# Mutating a nanobody against a Bacteroidota transcriptional regulatory protein

Target, the C-terminal region of a transcriptional regulatory protein from Bacteroidota: MQAIARRKFGLREDTVSIGGFVVHLGKRLVTCGEQEIPLSRKEFDMLSYLLMHRNRPLSRIQLYEHVWGDFASEESDSNHIDVHIKNIRKKLGEFADVSWLETVRGIGYKIRAAT

Starting nanobody, numbered sequentially along the chain: QVQLVESGGGLVQAGDSLRLSCAASGRTSSSAYMGWFRQALGKEREFVAVITLSDGLTYYTDSVKGRFTISRDNAKNTVYLQMNSLKPEDTAVYYCARRRPGAVGPVSDESNYAYWGQGTQVTVSS

Backbone model:
């Protein structure tokens, strides 16, 4: 996870900024200003994976296999992924807009970031 | 400019229900937070509930969880607060508020709300 994220994010950055939040990859922590926003291990891994592939939709299968480290089935993955995205949105949205975490209908989820 | 108009306040008995409405006019944003604060006589204004207009995410102060429900009708630019199982402690002036675009910080922090209604009185007798 972190080694792949370093290659994708330019190696010298341990943090990624998105939508008023700072994602601390090494500490596995999200902050908004001085506020620390706790995410579960899987919620953080899912957010980090979406950030790694920002501006590209990831399917529920891709998200499941990355975060759970196991093969997905349609029945087991759709509930888990949607619930985790909902929880991420709920936890972060208490502090700032989360519209950048997008549902891509028929495909999955995407983080929209400025290029 | 955004203008907010509350309605639906009144005098009720403990255990009753009320529904507040807040209609917004002027420029709107799909990422806005809209909701209610309240101020009881002699007390500071406190956060009650807020909803995000884009996603419908809801946040409540602990004392109203399970009794109050915030909802939205984006077509009418209106937010509603359904208040069930009202208690005398809910007596206050209820203010509709809209969060400043791009504000960062807890939804309970009133300093991030730039637009306010004139308030509607809710009085709950025992």
């Amino acid at each position: 996870m972190q080694a792949i994220a370093r290659r994708k994010f330019g190696l010298r950055e341990d943090t990624v900024s998105i939508g008023g939040f700072v994602v601390h990859l090494g500490k596995r922590l999200v902050t908004c200003g001085e506020q620390e926003i706790p995410l579960s291990r899987k919620e953080f891994d899912m957010l980090s994976y979406l950030l790694m592939h920002r501006n590209r939709p990831l399917s529920r299968i891709q998200l499941y296999e990355h975060v759970w480290g196991d093969f997905a089935s349609e029945e087991s993955d759709s509930n888990h992924i949607d619930v985790h995205i909902k929880n991420i949105r709920k936890k972060l949205g208490e502090f700032a807009d989360v519209s950048w975490l997008e549902t891509v209908r028929g495909i999955g989820y995407k983080i929209r970031a400025a290029t | 400019q955004v203008q907010l108009v509350e309605s639906g306040g009144g005098l009720v008995q403990a255990g009753d229900s009320l529904r507040l409405s807040c209609a917004a006019s002027g420029r709107t944003s799909s990422s806005a937070y809209m909701g209610w604060f309240r101020q009881a006589l002699g007390k500071e204004r406190e956060f009650v509930a807020v909803i995000t207009l884009s996603d419908g995410l809801t946040y409540y102060t602990d004392s109203v969880k399970g009794r109050f429900t915030i909802s939205r009708d984006n077509a009418k630019n209106t937010v509603y607060l359904q208040m069930n199982s009202l208690k005398p402690e809910d007596t206050a002036v209820y203010y509709c508020a809209r969060r400043r675009p791009g504000a960062v910080g807890p939804v309970s922090d009133e300093s991030n709300y730039a637009y306010w209604g004139q308030g509607t009185q809710v009085t709950v007798s025992s």

All structures and binding effects here are model predictions, not experimental findings.

## 1. Y33H/L57I/T58E

Tyr33 in CDR1 hydrogen-bonded to the backbone of target Gly93, Ala96 and Asp97. In CDR2, Leu57 rested on target Arg89, and the Thr58 backbone bonded to target Lys90. Benchmarked against the start, this mutant ranked higher for predicted binding and became the working design.

His33 kept only the Gly93 bond, Glu58 preserved the backbone bond, and Ile57 reached both Arg89 and Lys90. The binder's Asp55 also gained a salt bridge to Arg89. A better fit along this basic helix may explain the gain, though no single change can be credited.

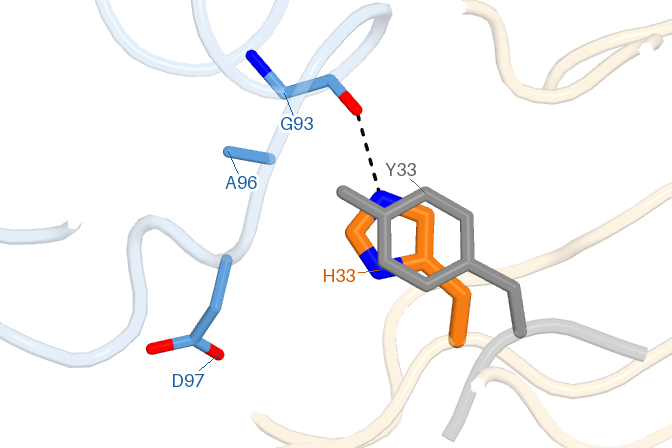
Y33H beside target Gly93, Ala96 and Asp97, with the old side chain gray, the new one orange and target residues blue. Each close-up shows one of several predicted models, with close polar atoms joined by dashes; some don't hold up in repeat predictions, and the text doesn't count them.

## 2. V104P/G105I

In CDR3, Val104 lay against target Cys32, and Gly105 shared a backbone hydrogen bond with target Phe95. The predicted verdict was strongly detrimental.

The model could not place the nanobody reliably. Proline restricts the backbone and isoleucine adds bulk where glycine had none, so either could have distorted the loop.

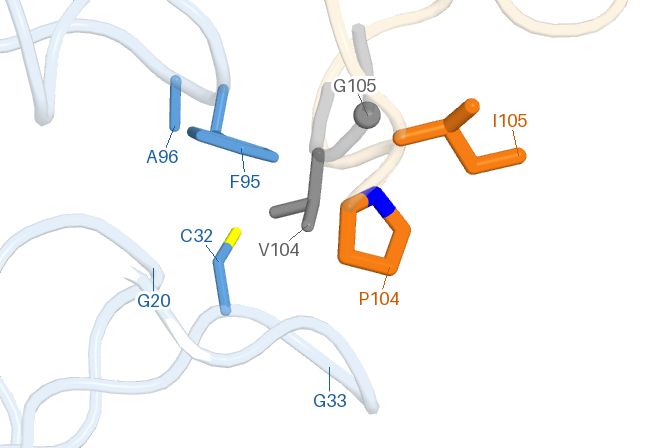
V104P/G105I near target Cys32, Phe95 and Ala96.

## 3. S31P/D55F/R99M

Ser31 in CDR1 grazed target Asp97 and Ser99, Asp55 paired with target Arg89, and Arg99 in CDR3 bonded to the backbone of target Phe95. Given these changes, the model expected greatly diminished binding.

No dependable pose emerged. Methionine cannot replace arginine's side-chain hydrogen bonds and phenylalanine cannot form a salt bridge, but their effects were inseparable from the proline's.

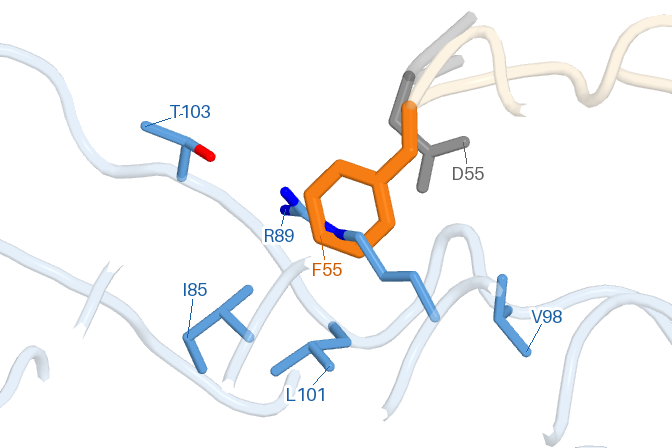
D55F, overlaid on the earlier pose, near target Arg89 and Val98.

## 4. Y59F/G105F

Tyr59 in CDR2 lay across target Lys90, Gly93 and Glu94, bonding to the backbone of Lys90 and Glu94, while Gly105 held target Phe95. Predicted binding went down sharply.

The complex had no trustworthy arrangement. Phe59 lacked tyrosine's hydrogen-bonding hydroxyl, and a ring at 105 may have crowded the close approach of the two backbones.

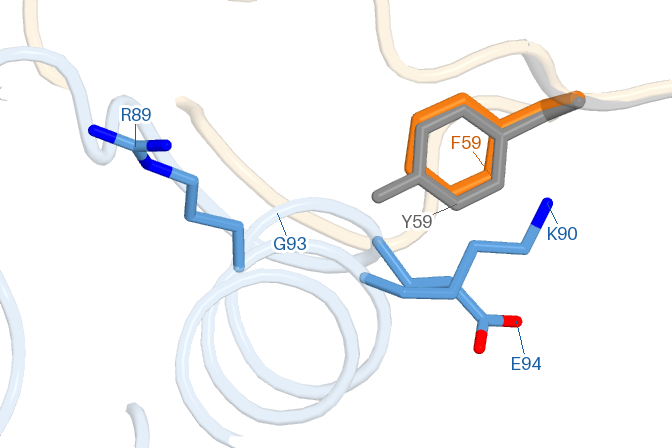
Y59F, overlaid on the earlier pose, near target Lys90, Gly93 and Glu94.

## 5. S31K/G105P

Ser31 sat at the edge of the interface, and Gly105 supplied the backbone bond to target Phe95. Against the working design, the mutant ranked far lower for predicted binding.

Its placement was uncertain. Proline lacks an amide hydrogen and glycine's flexibility, making it a plausible culprit, although Lys31 may have contributed.

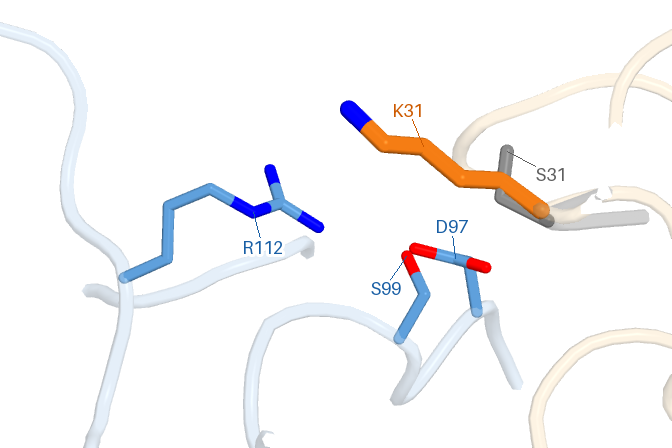
S31K, overlaid on the earlier pose, near target Asp97, Ser99 and Arg112.

## 6. D55S/I57V/Y59K

Together, Asp55, Ile57 and Tyr59 covered the target helix from Arg89 to Glu94. The model judged the mutant highly detrimental to binding.

It found no convincing pose. Serine gave up the charge pair, valine offered less surface, and lysine replaced a flat ring with a positive charge near target Lys90, any of which could have loosened CDR2.

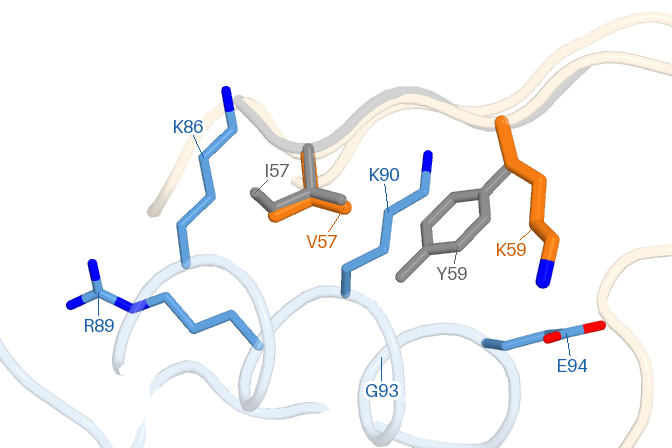
Y59K/I57V, overlaid on the earlier pose, near target Arg89, Lys90 and Glu94.

## 7. A103L/V104F

Ala103 in CDR3 brushed target Phe95 and Ala96, while Val104 touched target Cys32. With both enlarged, expected binding was much diminished.

Leu103 made no lasting contact. Phe104 reached target Gly20, Cys32 and Ala96, and the binder's Ser54 gained a bond to target Asp97, but Asp55 lost Arg89. The bulk may have tilted the nanobody, so additional contacts did not mean a better fit.

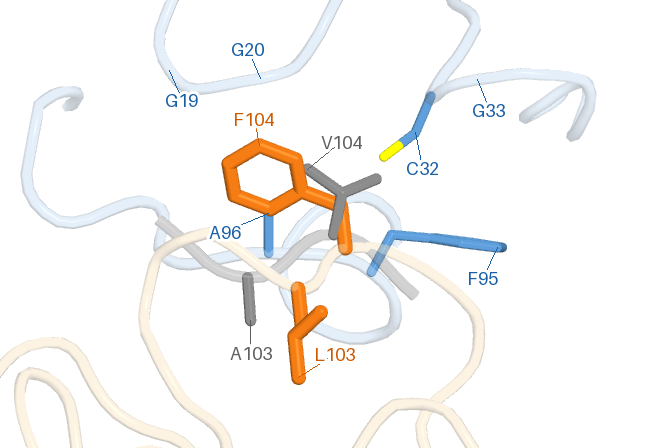
V104F/A103L near target Gly20, Cys32, Phe95 and Ala96.

## 8. V104A/V107I

Val104 met target Cys32, and Val107 in CDR3 both leaned on target Glu94 and shared a backbone bond with it. Predicted binding went down.

Ile107 kept both interactions, whereas Ala104 only skimmed the target and Asp55 stopped packing against target Arg89. Alanine was probably too small to fill valine's place.

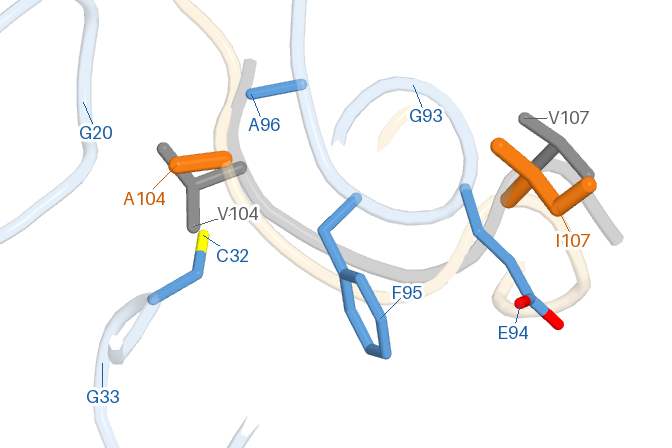
V104A/V107I near target Cys32, Glu94 and Phe95.

## 9. E58M/V104I/P106A

Glu58 bonded to target Lys90 through its backbone, Val104 contacted target Cys32, and Pro106 lightly touched target Glu94 and Phe95. The mutant fell far below the working design in predicted binding.

No reliable pose was available to explain this. Removing proline could have relaxed CDR3, while Met58 gave up a negative charge near a basic helix.

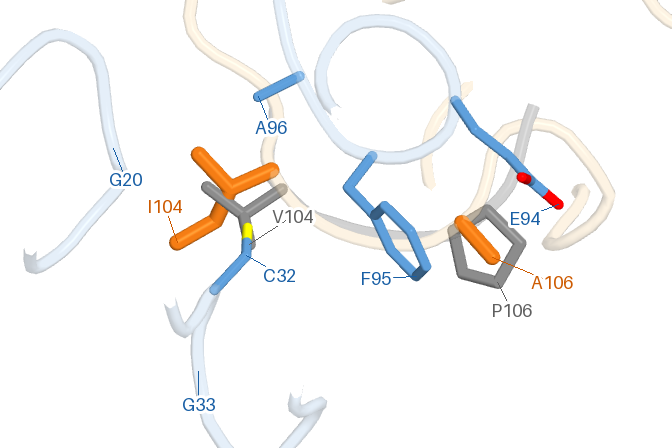
V104I/P106A near target Cys32, Glu94 and Phe95.

## 10. S31L/V104I

Ser31 made glancing contact with target Asp97 and Ser99, and Val104 sat against target Cys32. The computed verdict was severely detrimental.

Leu31 found no steady partner, and Ile104 still touched Cys32. The binder's Pro106 gained target Phe95 while Ile57 lost target Arg89. These modest shifts did not explain so large a drop.

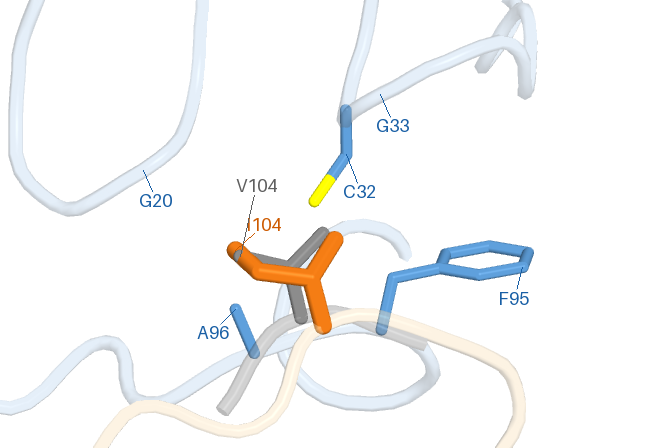
V104I near target Gly20, Cys32 and Ala96.

## 11. I57L/Y59D

Ile57 rested on target Arg89 and Lys90, with Tyr59 covering the next helical turn. Given this pair, the model expected far weaker binding.

The docking was unresolved. Leu57 had been compatible with a bound pose at the start, so suspicion fell on Asp59, which was short and brought negative charge toward target Glu94.

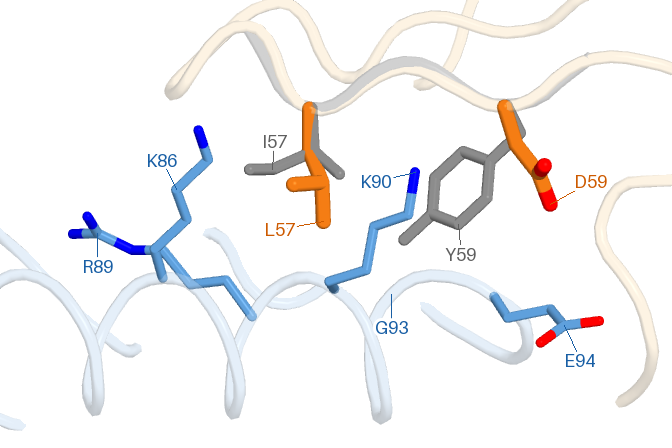
Y59D/I57L, overlaid on the earlier pose, near target Arg89, Lys90 and Glu94.

## 12. A32S/D55L

Ala32 in CDR1 had no steady contact, while Asp55 held its salt bridge to target Arg89. Predicted binding went up, and this mutant became the working design.

Leu55 nestled against target Arg89 and Val98, and Ser32 just reached target Asp97. The binder's His33 and Pro106 gained contact with target Ala96 and Phe95, respectively. Arginine's stem is nonpolar, so burying it alongside valine may have outweighed an exposed charge pair, though Ser32 could share the credit.

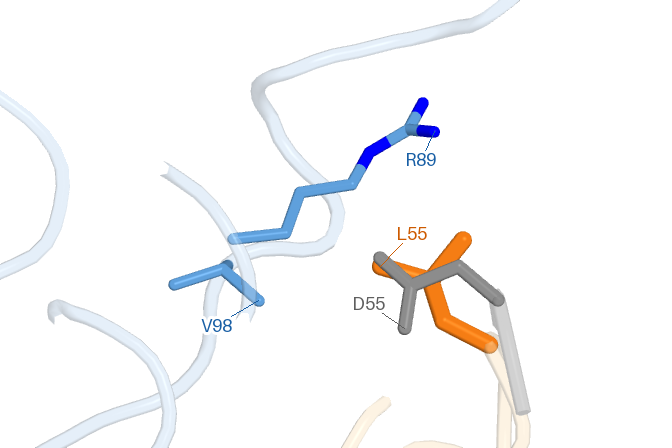
D55L beside target Arg89 and Val98.

## 13. S31L/I57V

Ser31 bordered target Asp97 and Ser99, and Ile57 spanned target Arg89 and Lys90. Compared with the new working design, the mutant ranked much lower for predicted binding.

Val57 retained only Lys90, while Leu31 pressed against Asp97. Lost reach and a greasy group beside a carboxylate were both plausible costs, despite a new bond from Tyr59 to target Gly93.

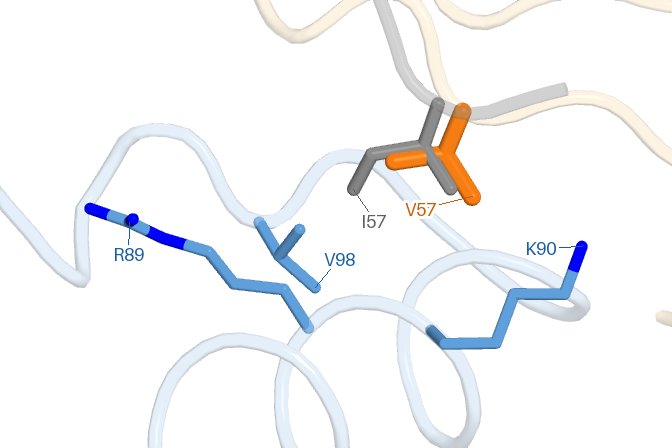
I57V near target Arg89, Lys90 and Val98.

## 14. S31K/Y59H

Ser31 lay near target Asp97, and Tyr59 bonded to the backbone of target Lys90 and Glu94. The prediction was strongly unfavorable.

His59 covered the same residues but bonded to target Gly93 instead. Lys31 touched Asp97 yet approached the like-charged target Arg112. Repulsion, the shorter ring's altered bonding, or both may have been responsible.

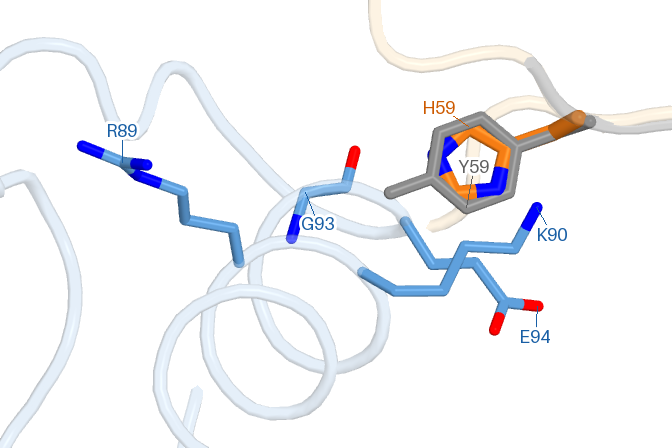
Y59H near target Lys90, Gly93 and Glu94.

## 15. L55D/I57L

Leu55 touched target Arg89 and Val98, and Ile57 touched Arg89 and Lys90. With both starting residues restored, expected binding was diminished.

Leu57 kept both partners, but Asp55 only grazed the target and did not recover its salt bridge. This supported the inference that nonpolar packing at 55 mattered.

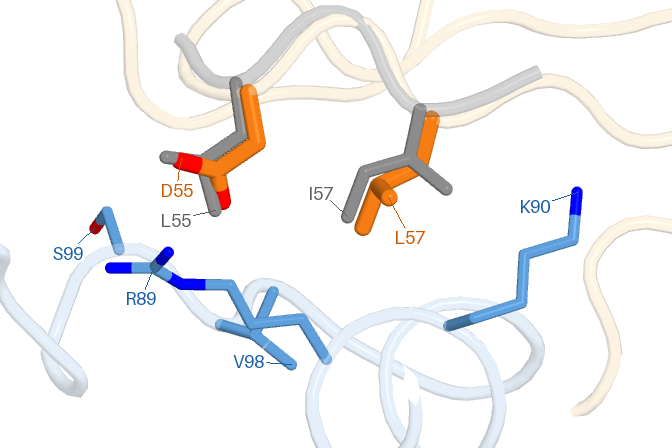
I57L/L55D near target Arg89, Lys90 and Val98.

## 16. L55A/Y59Q

Leu55 and Tyr59 lay at opposite ends of the contact with the target helix, at Arg89 and Glu94. Predicted binding dropped steeply.

The model settled on no clear pose. Alanine offered little nonpolar surface, and glutamine, although able to hydrogen-bond, probably could not substitute for a flat ring.

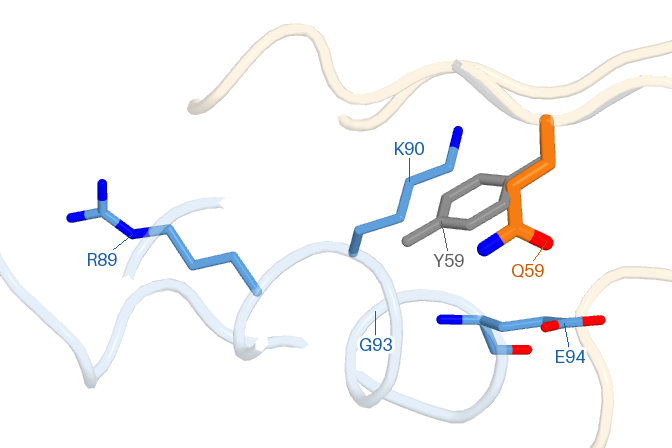
Y59Q, overlaid on the earlier pose, near target Lys90, Gly93 and Glu94.

## 17. S29D/S54R

Ser29 in CDR1 had no stable partner, and Ser54 in CDR2 scarcely reached target Ser99. The mutant ranked above the working design for predicted binding and replaced it.

Arg54 lay against Ser99, while Asp29 remained unengaged. Arginine's longer reach was the likelier benefit, although an indirect effect of Asp29 could not be excluded.

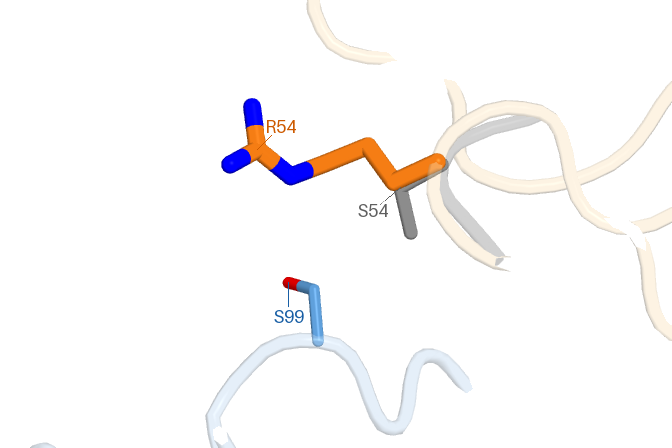
S54R beside target Ser99.

## 18. H33K/V104L

His33 bonded to the backbone of target Gly93 and touched Ala96, while Val104 rested on target Cys32. The modelled verdict was heavily detrimental.

Lys33 kept the bond but lost Ala96, which Leu104 now touched along with Cys32. Elsewhere, Ser32 lost its packing on target Asp97, Leu55 lost target Arg89, and Val107 lost its backbone bond to target Glu94. The longer side chains may have pushed the loops out of position.

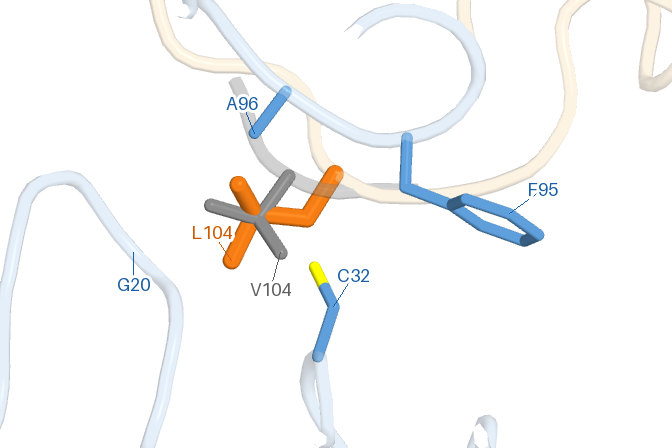
V104L near target Gly20, Cys32 and Ala96.

## What the target wants from a binder

The best design was mutant 17, which carried S29D/A32S/Y33H/S54R/D55L/L57I/T58E and far surpassed the start in predicted binding, with a confidently modelled interface.

Final sequence: QVQLVESGGGLVQAGDSLRLSCAASGRTDSSSHMGWFRQALGKEREFVAVITLRLGIEYYTDSVKGRFTISRDNAKNTVYLQMNSLKPEDTAVYYCARRRPGAVGPVSDESNYAYWGQGTQVTVSS

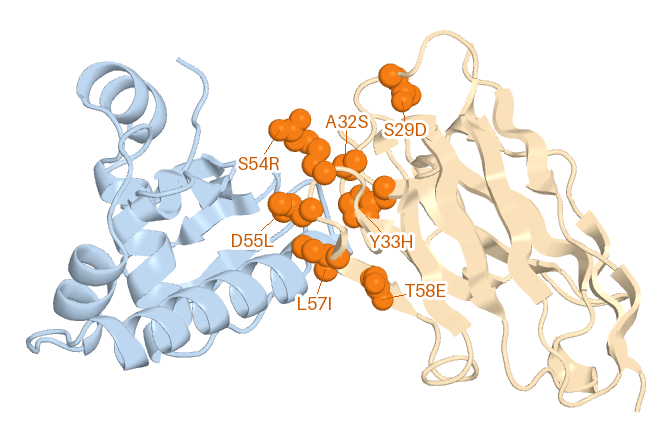
The final complex, with the target pale blue, the binder pale orange and side chains that differ from the start as orange spheres.

Because changes always came in groups, preferences at individual positions were inferences. Along the target's Arg89–Glu94 helix, the predictions favored sizeable nonpolar side chains, Leu55 and Ile57, followed by the backbone bond from position 58 and the ring and hydroxyl of Tyr59. Beside the helix, they favored compact His33 against target Gly93 and Ala96, small Ser32 against Asp97, and long Arg54 against Ser99.

In CDR3, they favored keeping Arg99 and Gly105 bonded to the target's Phe95 backbone, Pro106 resting on that residue, Val107 bonded to Glu94, and a valine-sized residue at 104 against Cys32. The changes to avoid were replacements of Ser31, Tyr59, Val104 or Gly105, and shortening of Ile57, since every mutant containing one was predicted to bind less well.